The target is a head-tail connector, a type of protein that helps join a bacteriophage's head to its tail.

Target sequence: MATEIQIAACKAYMRVDGDEDDELIGQLCDAAAGYLSAAGAERGKDGSARAAQYDLALWALTLHYYDHRDAVGTEAPLPLGVRPIITQLKLTRPTQT

The starting design is a 76-residue helical minibinder: NNSSKKKKRIARTIILKSLTIVLKDMAKDASPEVKDFVDEVIEDASKKILDEDSAESVSDIVDDALEKVLEKIANN

Predicted starting complex, target first:
């Protein structure tokens, strides 16, 4: 479940200034976390490089879902910078799990 | 709104910290030239992300930083 700080980070990442979409952004953040979990991309230990990779992927996916929340049957590509990060998370395991 | 401004500043700091960790990790085994480039990318991104008056969104700053470093590594 998305925390108040996680929602604030998503909003800062996506440049959303109001509070009107906080519940929606929280739900989309939870959906992004679910996608990463289903792909085997677990976060790992706080402060680790993997946790930082995961957090960037989470914010980017949340923004992606927010921008395409009305799109049906289409998967617009993620930004080129984040795609290798998500791939690496899917292919590797947390060091301490 | 002091509370809202504090949350935004904390959020931007969190994003910058994560970006910095990722960029340094990408270049951990790279040449000194690439590491120096990464340090320059981090410094530039830090100024932009922490500048609340910047026209550029945080997501664009992060995407640009990641792409620059990935390209530098691929070409070296």

The site is mostly helical, taking in the target's Ala12, Tyr13, Ala52, Leu56, Trp59 and Gly81, with loop residues Arg15 and Pro79 alongside. The binder meets it with its first and third helices and the loop before the third.

All structures and binding outcomes here come from computer prediction, not from measurement. Each variant mutates the working design, the best binder so far, and replaces it only by improving on it. Residues belong to the binder unless identified as the target's.

## Variant 1

Do Leu19→Arg and Leu66→Glu compromise predicted binding relative to the working design?

Yes, severely, and no reliable pose emerges. Leu66, in the third helix, lay against the target's Gly81 and Ile85, while Leu19 only grazed target Leu56. Putting charges beside these nonpolar surfaces is probably costly.

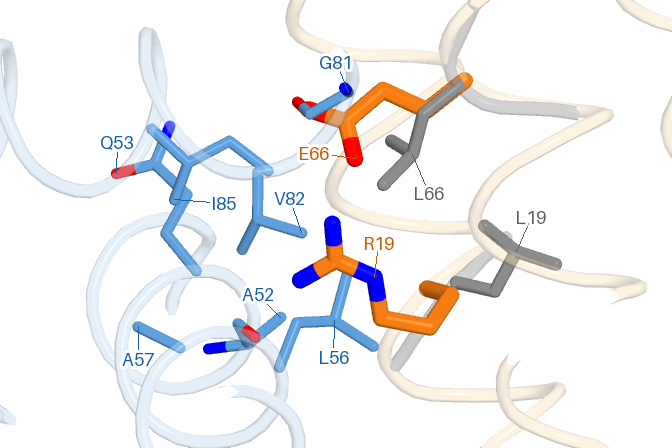
Leu66→Glu and Leu19→Arg, overlaid on the earlier pose near target Leu56, Gly81 and Ile85, with old side chains gray, new ones orange and target residues blue. Here and below, any dashes link polar atoms that lie close in one sampled model; only those that persist from model to model count as bonds in the text.

## Variant 2

Is it correct that Ile14→Val, Ile21→Val, Val22→Ile and Ser59→Lys together outperform the working design?

No, predicted binding is far weaker. The three conservative first-helix mutations keep their partners, and Lys59 also reaches target Leu63. Lys8 loses its salt bridge to target Asp17 and some packing shifts, but this hardly explains so large a drop.

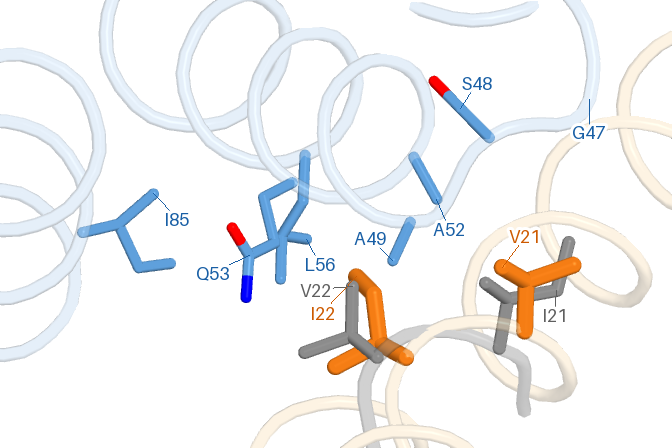
Val22→Ile and Ile21→Val beside target Ala49, Ala52, Gln53 and Leu56.

## Variant 3

Up, down or flat: how do Lys8→Asn, Val22→Gly, Val62→Thr and Leu66→Ile affect predicted binding?

Sharply down, and the binder adopts a different pose. Gly22 gives up valine's packing against target Ala52, Gln53 and Leu56, and Asn8 lacks the salt bridge. Thr62 and Ile66 move onto target Pro84. Removing nonpolar bulk from both helices may have loosened the original fit.

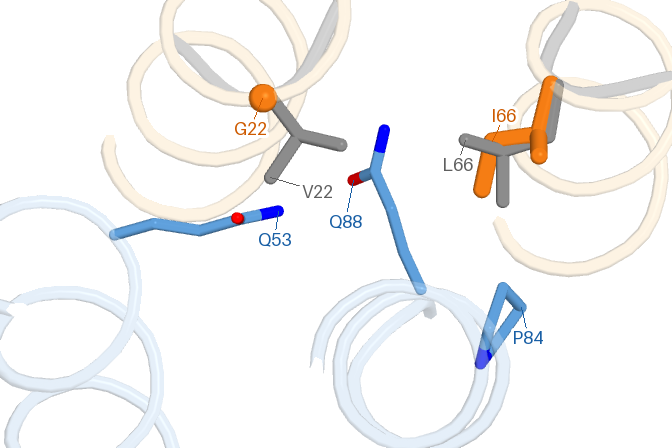
Val22→Gly and Leu66→Ile near target Gln53, Pro84 and Gln88, with the old binder overlaid on the new pose.

## Variant 4

Do Leu19→Phe and Ile21→Phe weaken predicted binding?

Yes, they do. Phe19 merely brushes target Leu56, as leucine did. Phe21 keeps the target's Ala49 and Ala52 and adds Ser48, but Ser18 leaves target Leu56 and Lys8 loses its salt bridge. The rings may nudge the first helix out of place.

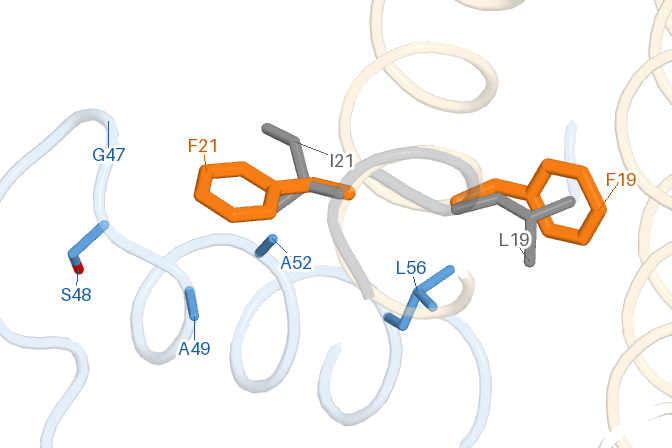
Ile21→Phe and Leu19→Phe near target Ser48, Ala49, Ala52 and Leu56.

## Variant 5

Is the variant with Ile15→Leu and Asp25→Ala expected to outperform the working design?

No, it falls far behind. Leu15 touches the same target residues as isoleucine: Ala12, Tyr13 and Trp59. Ala25 loses aspartate's packing on target Ala49 and its hydrogen bond to target Gln53. Either that loss or leucine's different branching could be responsible.

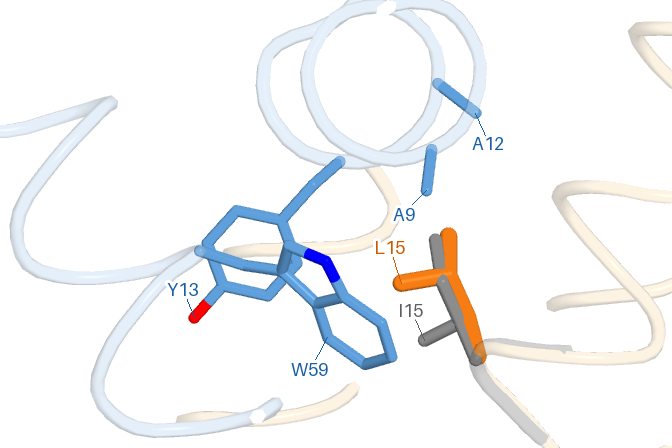
Ile15→Leu among target Ala12, Tyr13 and Trp59.

## Variant 6

Does predicted binding go up, down or stay flat with Ile21→Gln, Val22→Ala, Ala55→Glu and Ser59→Leu?

It goes steeply down. Gln21 gains hydrogen bonds to the backbone of target Gly47 and Ser48, and Glu55 keeps its backbone bond to target Arg15. However, Ala22 scarcely reaches valine's partners, and Leu59 loses the backbone bond to target Tyr13. These losses apparently outweigh the gains.

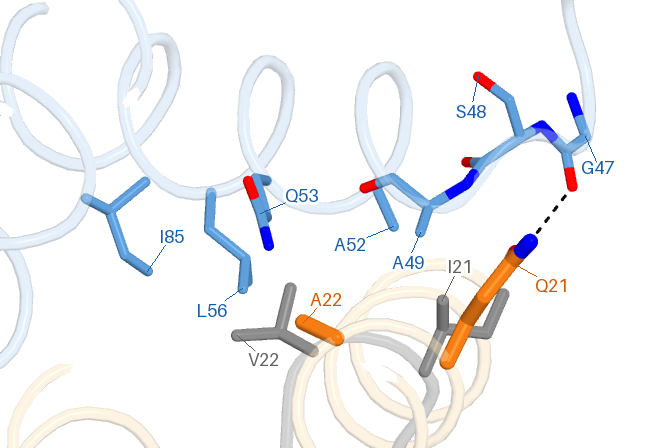
Ile21→Gln and Val22→Ala near target Gly47, Ser48, Ala52 and Leu56.

## Variant 7

Do Lys7→Arg and Leu66→Lys compromise modelled binding?

Yes, badly, leaving no trustworthy pose. Arginine retains the charge that paired Lys7 with target Glu4. Suspicion therefore falls on Lys66, which, like glutamate earlier, brings a charge to where leucine met target Ile85.

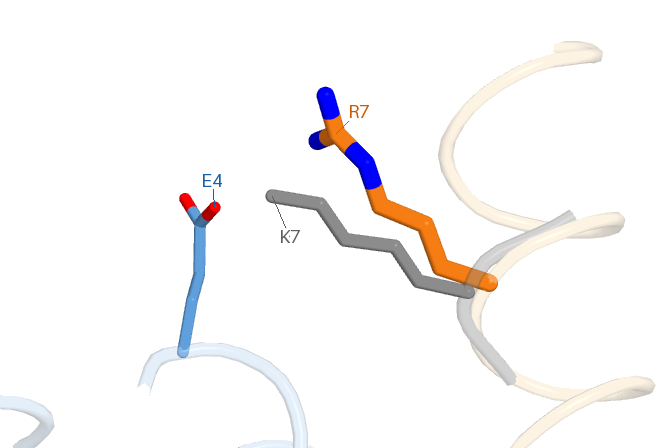
Lys7→Arg beside target Glu4, overlaid on the earlier pose.

## Variant 8

Is it correct that Lys7→Gly, Ala55→Thr, Val62→Ala and Leu66→Gln improve on the working design?

No, the prediction is much poorer. Thr55 and Ala62 keep their partners, but Gly7 forfeits the salt bridge to target Glu4, and Gln66 only skims target Ile85. Even an uncharged polar residue seems a poor substitute for Leu66, though it is not tested alone.

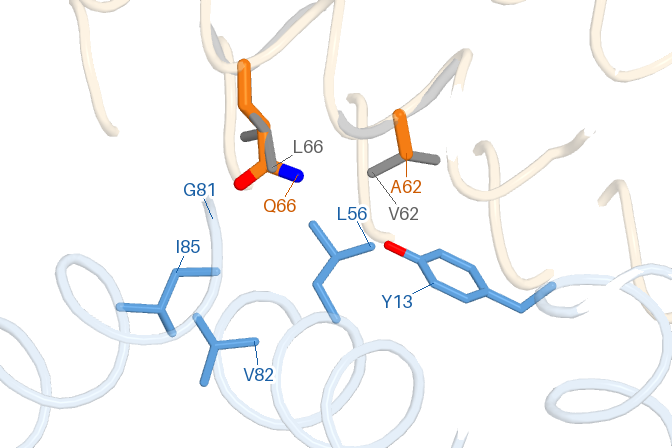
Leu66→Gln and Val62→Ala near target Tyr13, Leu56 and Ile85.

## Variant 9

Up, down or flat: what do Ser57→Thr and Asp63→Glu do to predicted binding?

Up, and both mutations enter the working design. Loop residue Thr57 rests on target Arg15, as serine did, and Ser54 gains a backbone bond to that arginine. Asp63 simply lay against target Pro79, whereas Glu63 also hydrogen-bonds to the backbone of target Gly81 and Val82. Its extra methylene plausibly brings the carboxylate within reach of their amide groups.

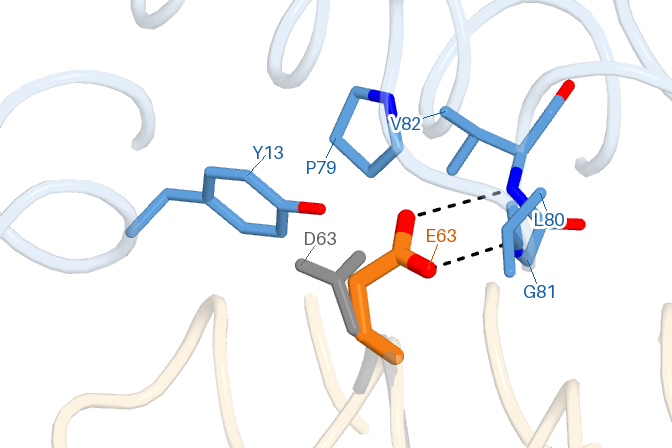
Asp63→Glu beside target Pro79, Gly81 and Val82.

## Variant 10

Do Lys6→Ala, Val58→Pro, Glu67→Val and Leu70→Gln compromise predicted binding?

No, they improve it, and all four are carried forward. Position 6 has no lasting target contact either way. Pro58 keeps valine's packing on target Ala12 and Tyr13, and proline often suits the start of a helix. Two glancing contacts become firmer: Val67 settles against target Leu80, and Gln70 hydrogen-bonds to the backbone of target Gly81. Any of these may help, despite Arg12 now lying near the like-charged target Arg15.

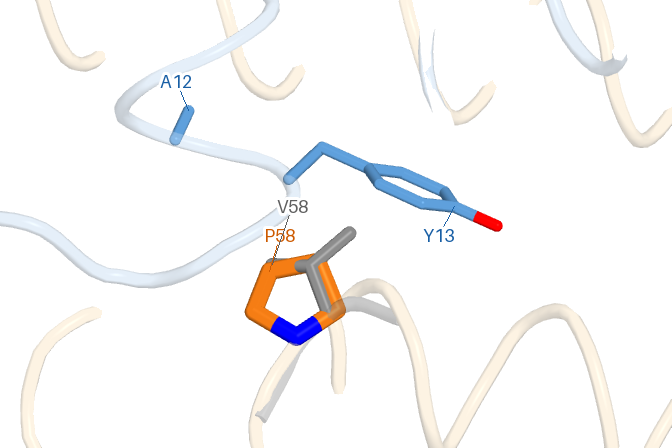
Val58→Pro against target Ala12 and Tyr13.

## Variant 11

Do Ile15→Glu, Asp25→Pro, Glu52→Gln and Glu63→Pro outperform the working design?

No, predicted binding is far worse, with no dependable pose. Glu15 puts a charge where isoleucine met the rings of target Tyr13 and Trp59. Prolines at 25 and 63 likely disrupt both helices, and Pro63 cannot make glutamate's hydrogen bonds. Loop residue Glu52 had little target contact to lose.

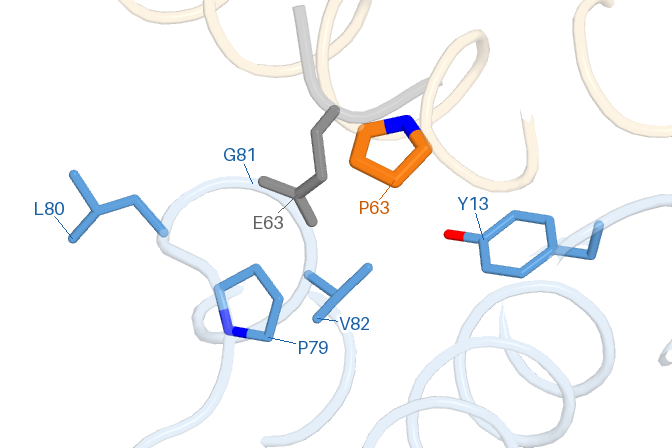
Glu63→Pro near target Pro79, Gly81 and Val82, overlaid on the earlier pose.

## Variant 12

Up, down or flat: where do Ile15→Leu, Glu56→Asn, Val62→Pro and Gln70→Tyr take predicted binding?

Far down. All four positions keep their contacts, and Tyr70 adds packing on target Gly81 and Pro84, so their partners explain little. Pro62 may strain the third helix. As in the earlier Leu15 variant, Ser18 also slips off target Leu56.

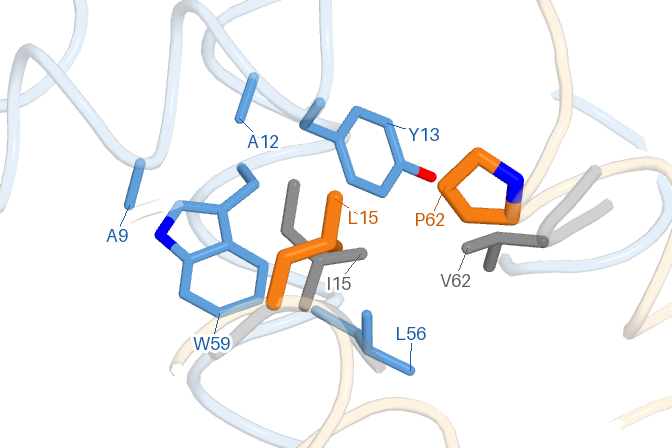
Ile15→Leu and Val62→Pro near target Ala12, Tyr13 and Trp59.

## Variant 13

Do Leu19→Val, Val22→Thr, Pro58→Val and Glu63→Lys compromise predicted binding?

Yes, they weaken it. Val19 and Val58 preserve the existing contacts, but the more polar Thr22 loses target Ala52. Lys63 lets go of the target altogether, probably because its amine cannot accept the backbone hydrogen bonds that glutamate did.

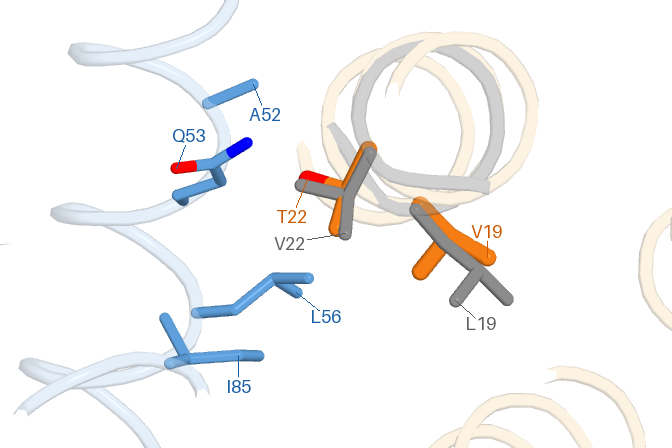
Val22→Thr and Leu19→Val near target Ala52, Gln53 and Leu56.

## Variant 14

Is it correct that Leu19→Pro, Val22→Thr, Glu56→Ile and Gln70→Met are predicted to beat the working design?

No, they do much worse. Pro19 presses on target Leu56 but may kink the first helix. Thr22 again loses target Ala52, and Met70 trades the hydrogen bond to target Gly81 for packing. Ile56, like glutamate, hardly meets the target.

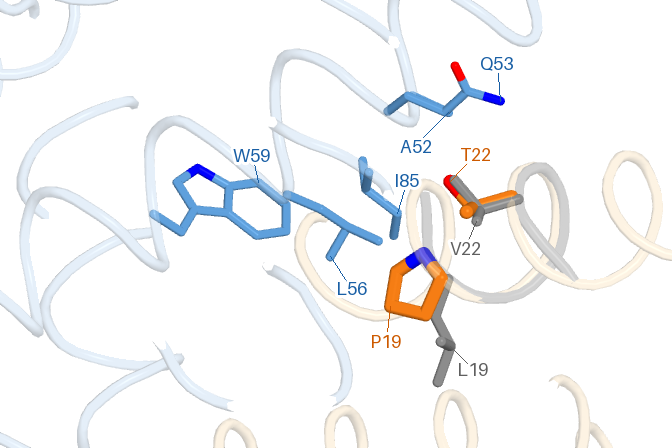
Val22→Thr and Leu19→Pro near target Ala52, Gln53 and Leu56.

## Variant 15

Up, down or flat: how does predicted binding respond to Ser18→Ala and Ala55→Pro?

Roughly flat, so neither is kept. Ala18 fits against target Ala52, Leu56 and Trp59 as serine did, suggesting the hydroxyl is dispensable. Pro55 loses the backbone bond to target Arg15, but Glu56 gains one, perhaps compensating.

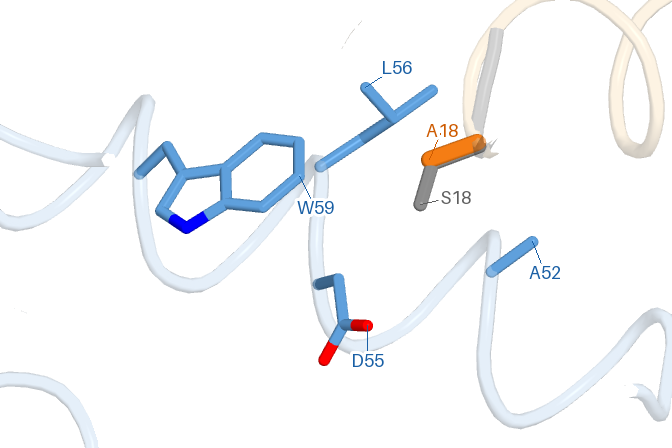
Ser18→Ala among target Ala52, Leu56 and Trp59.

## Variant 16

Do Ser46→Ala and Ser59→Ala compromise predicted binding?

No, they about match the working design, which stays unchanged. Position 46, in the second helix, does not engage the target. Ala59 loses serine's side-chain hydrogen bond to target Tyr13 but keeps the packing and the backbone-to-backbone bond, which appear sufficient.

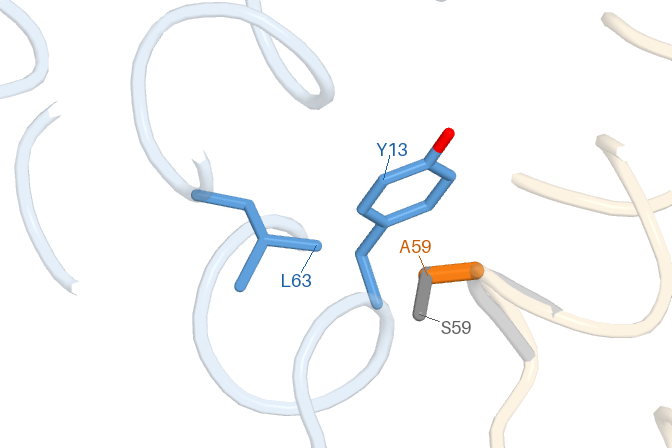
Ser59→Ala beside target Tyr13 and Leu63.

## Variant 17

Do Lys7→Asn, Lys8→Asp, Ser18→Phe and Pro58→Ile outperform the working design?

No, modelled binding is far poorer. Asn7 loses the salt bridge to target Glu4, Asp8 makes little contact, and Ile58 keeps proline's partners. Phe18 exchanges target Leu56 for Asp55, and its ring may be too large for a space that suits serine and alanine.

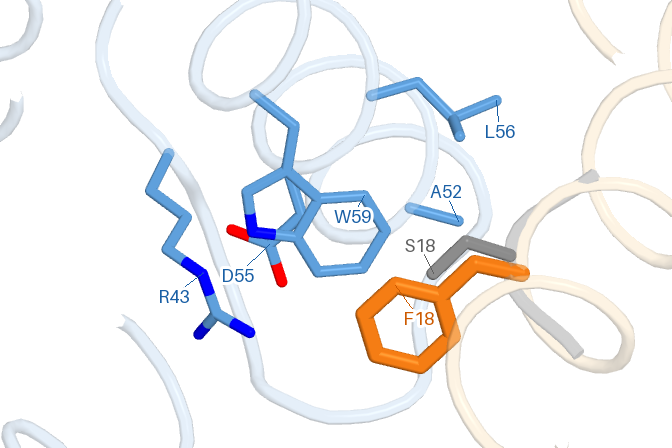
Ser18→Phe near target Ala52, Asp55, Leu56 and Trp59.

## Variant 18

Up, down or flat: how do Asp25→Glu, Ser54→Trp, Glu56→Lys and Glu63→Gly affect predicted binding?

Well down. The first three keep their contacts with target Ala49 or Arg15. Gly63 gives up glutamate's packing and its hydrogen bonds to target Gly81 and Val82, making it the likeliest cause, especially as glycine tends to loosen helices.

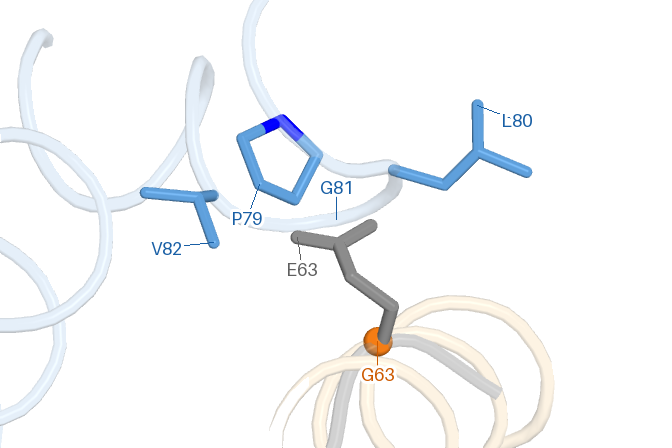
Glu63→Gly near target Pro79, Leu80, Gly81 and Val82.

## Variant 19

Do Lys8→Glu, Ser18→Val, Leu66→Ile and Val67→Asn compromise predicted binding?

Yes, greatly. Glu8 has no lasting contact, and Asn67 loses target Leu80. Val18 additionally touches target Asp55, possibly a sign of crowding. Ile66 leaves target Gly81 and Val82 and only grazes Ile85, suggesting that shape matters here as well as hydrophobicity.

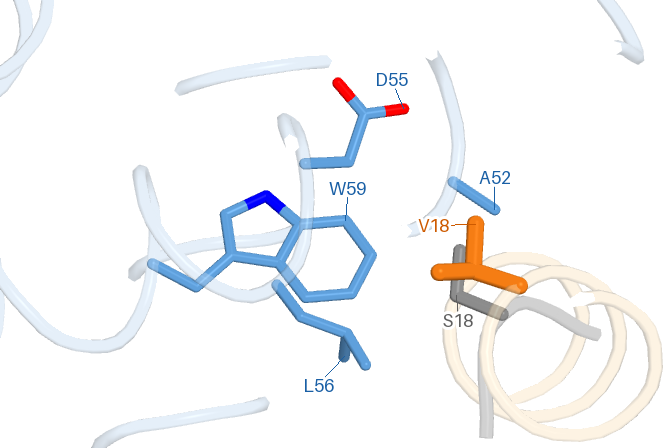
Ser18→Val near target Ala52, Asp55, Leu56 and Trp59.

## What the target wants

The best predicted binder is variant 10, which differs from the start by Lys6→Ala, Ser57→Thr, Val58→Pro, Asp63→Glu, Glu67→Val and Leu70→Gln.

Its sequence is: NNSSKAKKRIARTIILKSLTIVLKDMAKDASPEVKDFVDEVIEDASKKILDEDSAETPSDIVEDALVKVQEKIANN

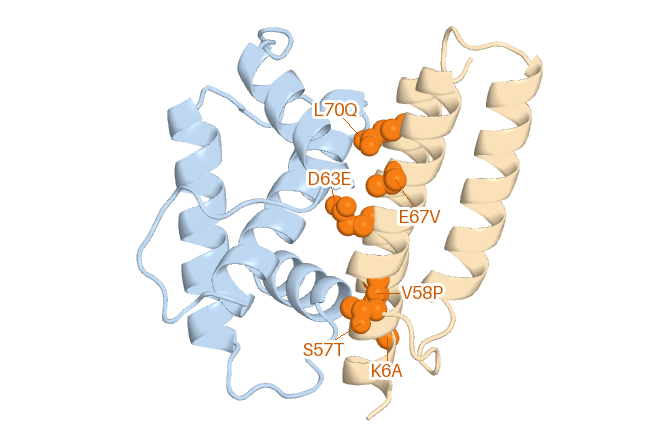
The final complex, with the target pale blue, the binder pale orange and side chains that differ from the start as orange spheres.

Because mutations always came in groups, each position's role is inferred. In the first helix, the predictions favor nonpolar Ile14, Ile15, Ile21 and Val22 over the surface spanning target Tyr13, Ala52, Leu56 and Trp59. Position 18 appears to need a small residue, serine or alanine, and Lys7 supplies a positive partner for target Glu4.

The loop holds target Arg15 through backbone bonds. In the third helix, the predictions favor Pro58, a small residue at 59 and Val62 around target Tyr13. They also favor Glu63 and Gln70 bonding to the target backbone at Gly81, flanked by nonpolar Leu66 and Val67.

They argue against charges at 15 or 66, bulk at 18 or 59, smaller or polar residues at 22, prolines in mid-helix and giving up Glu63. Even conservative swaps such as Ile15→Leu and Leu66→Ile appear only in variants predicted to bind far worse.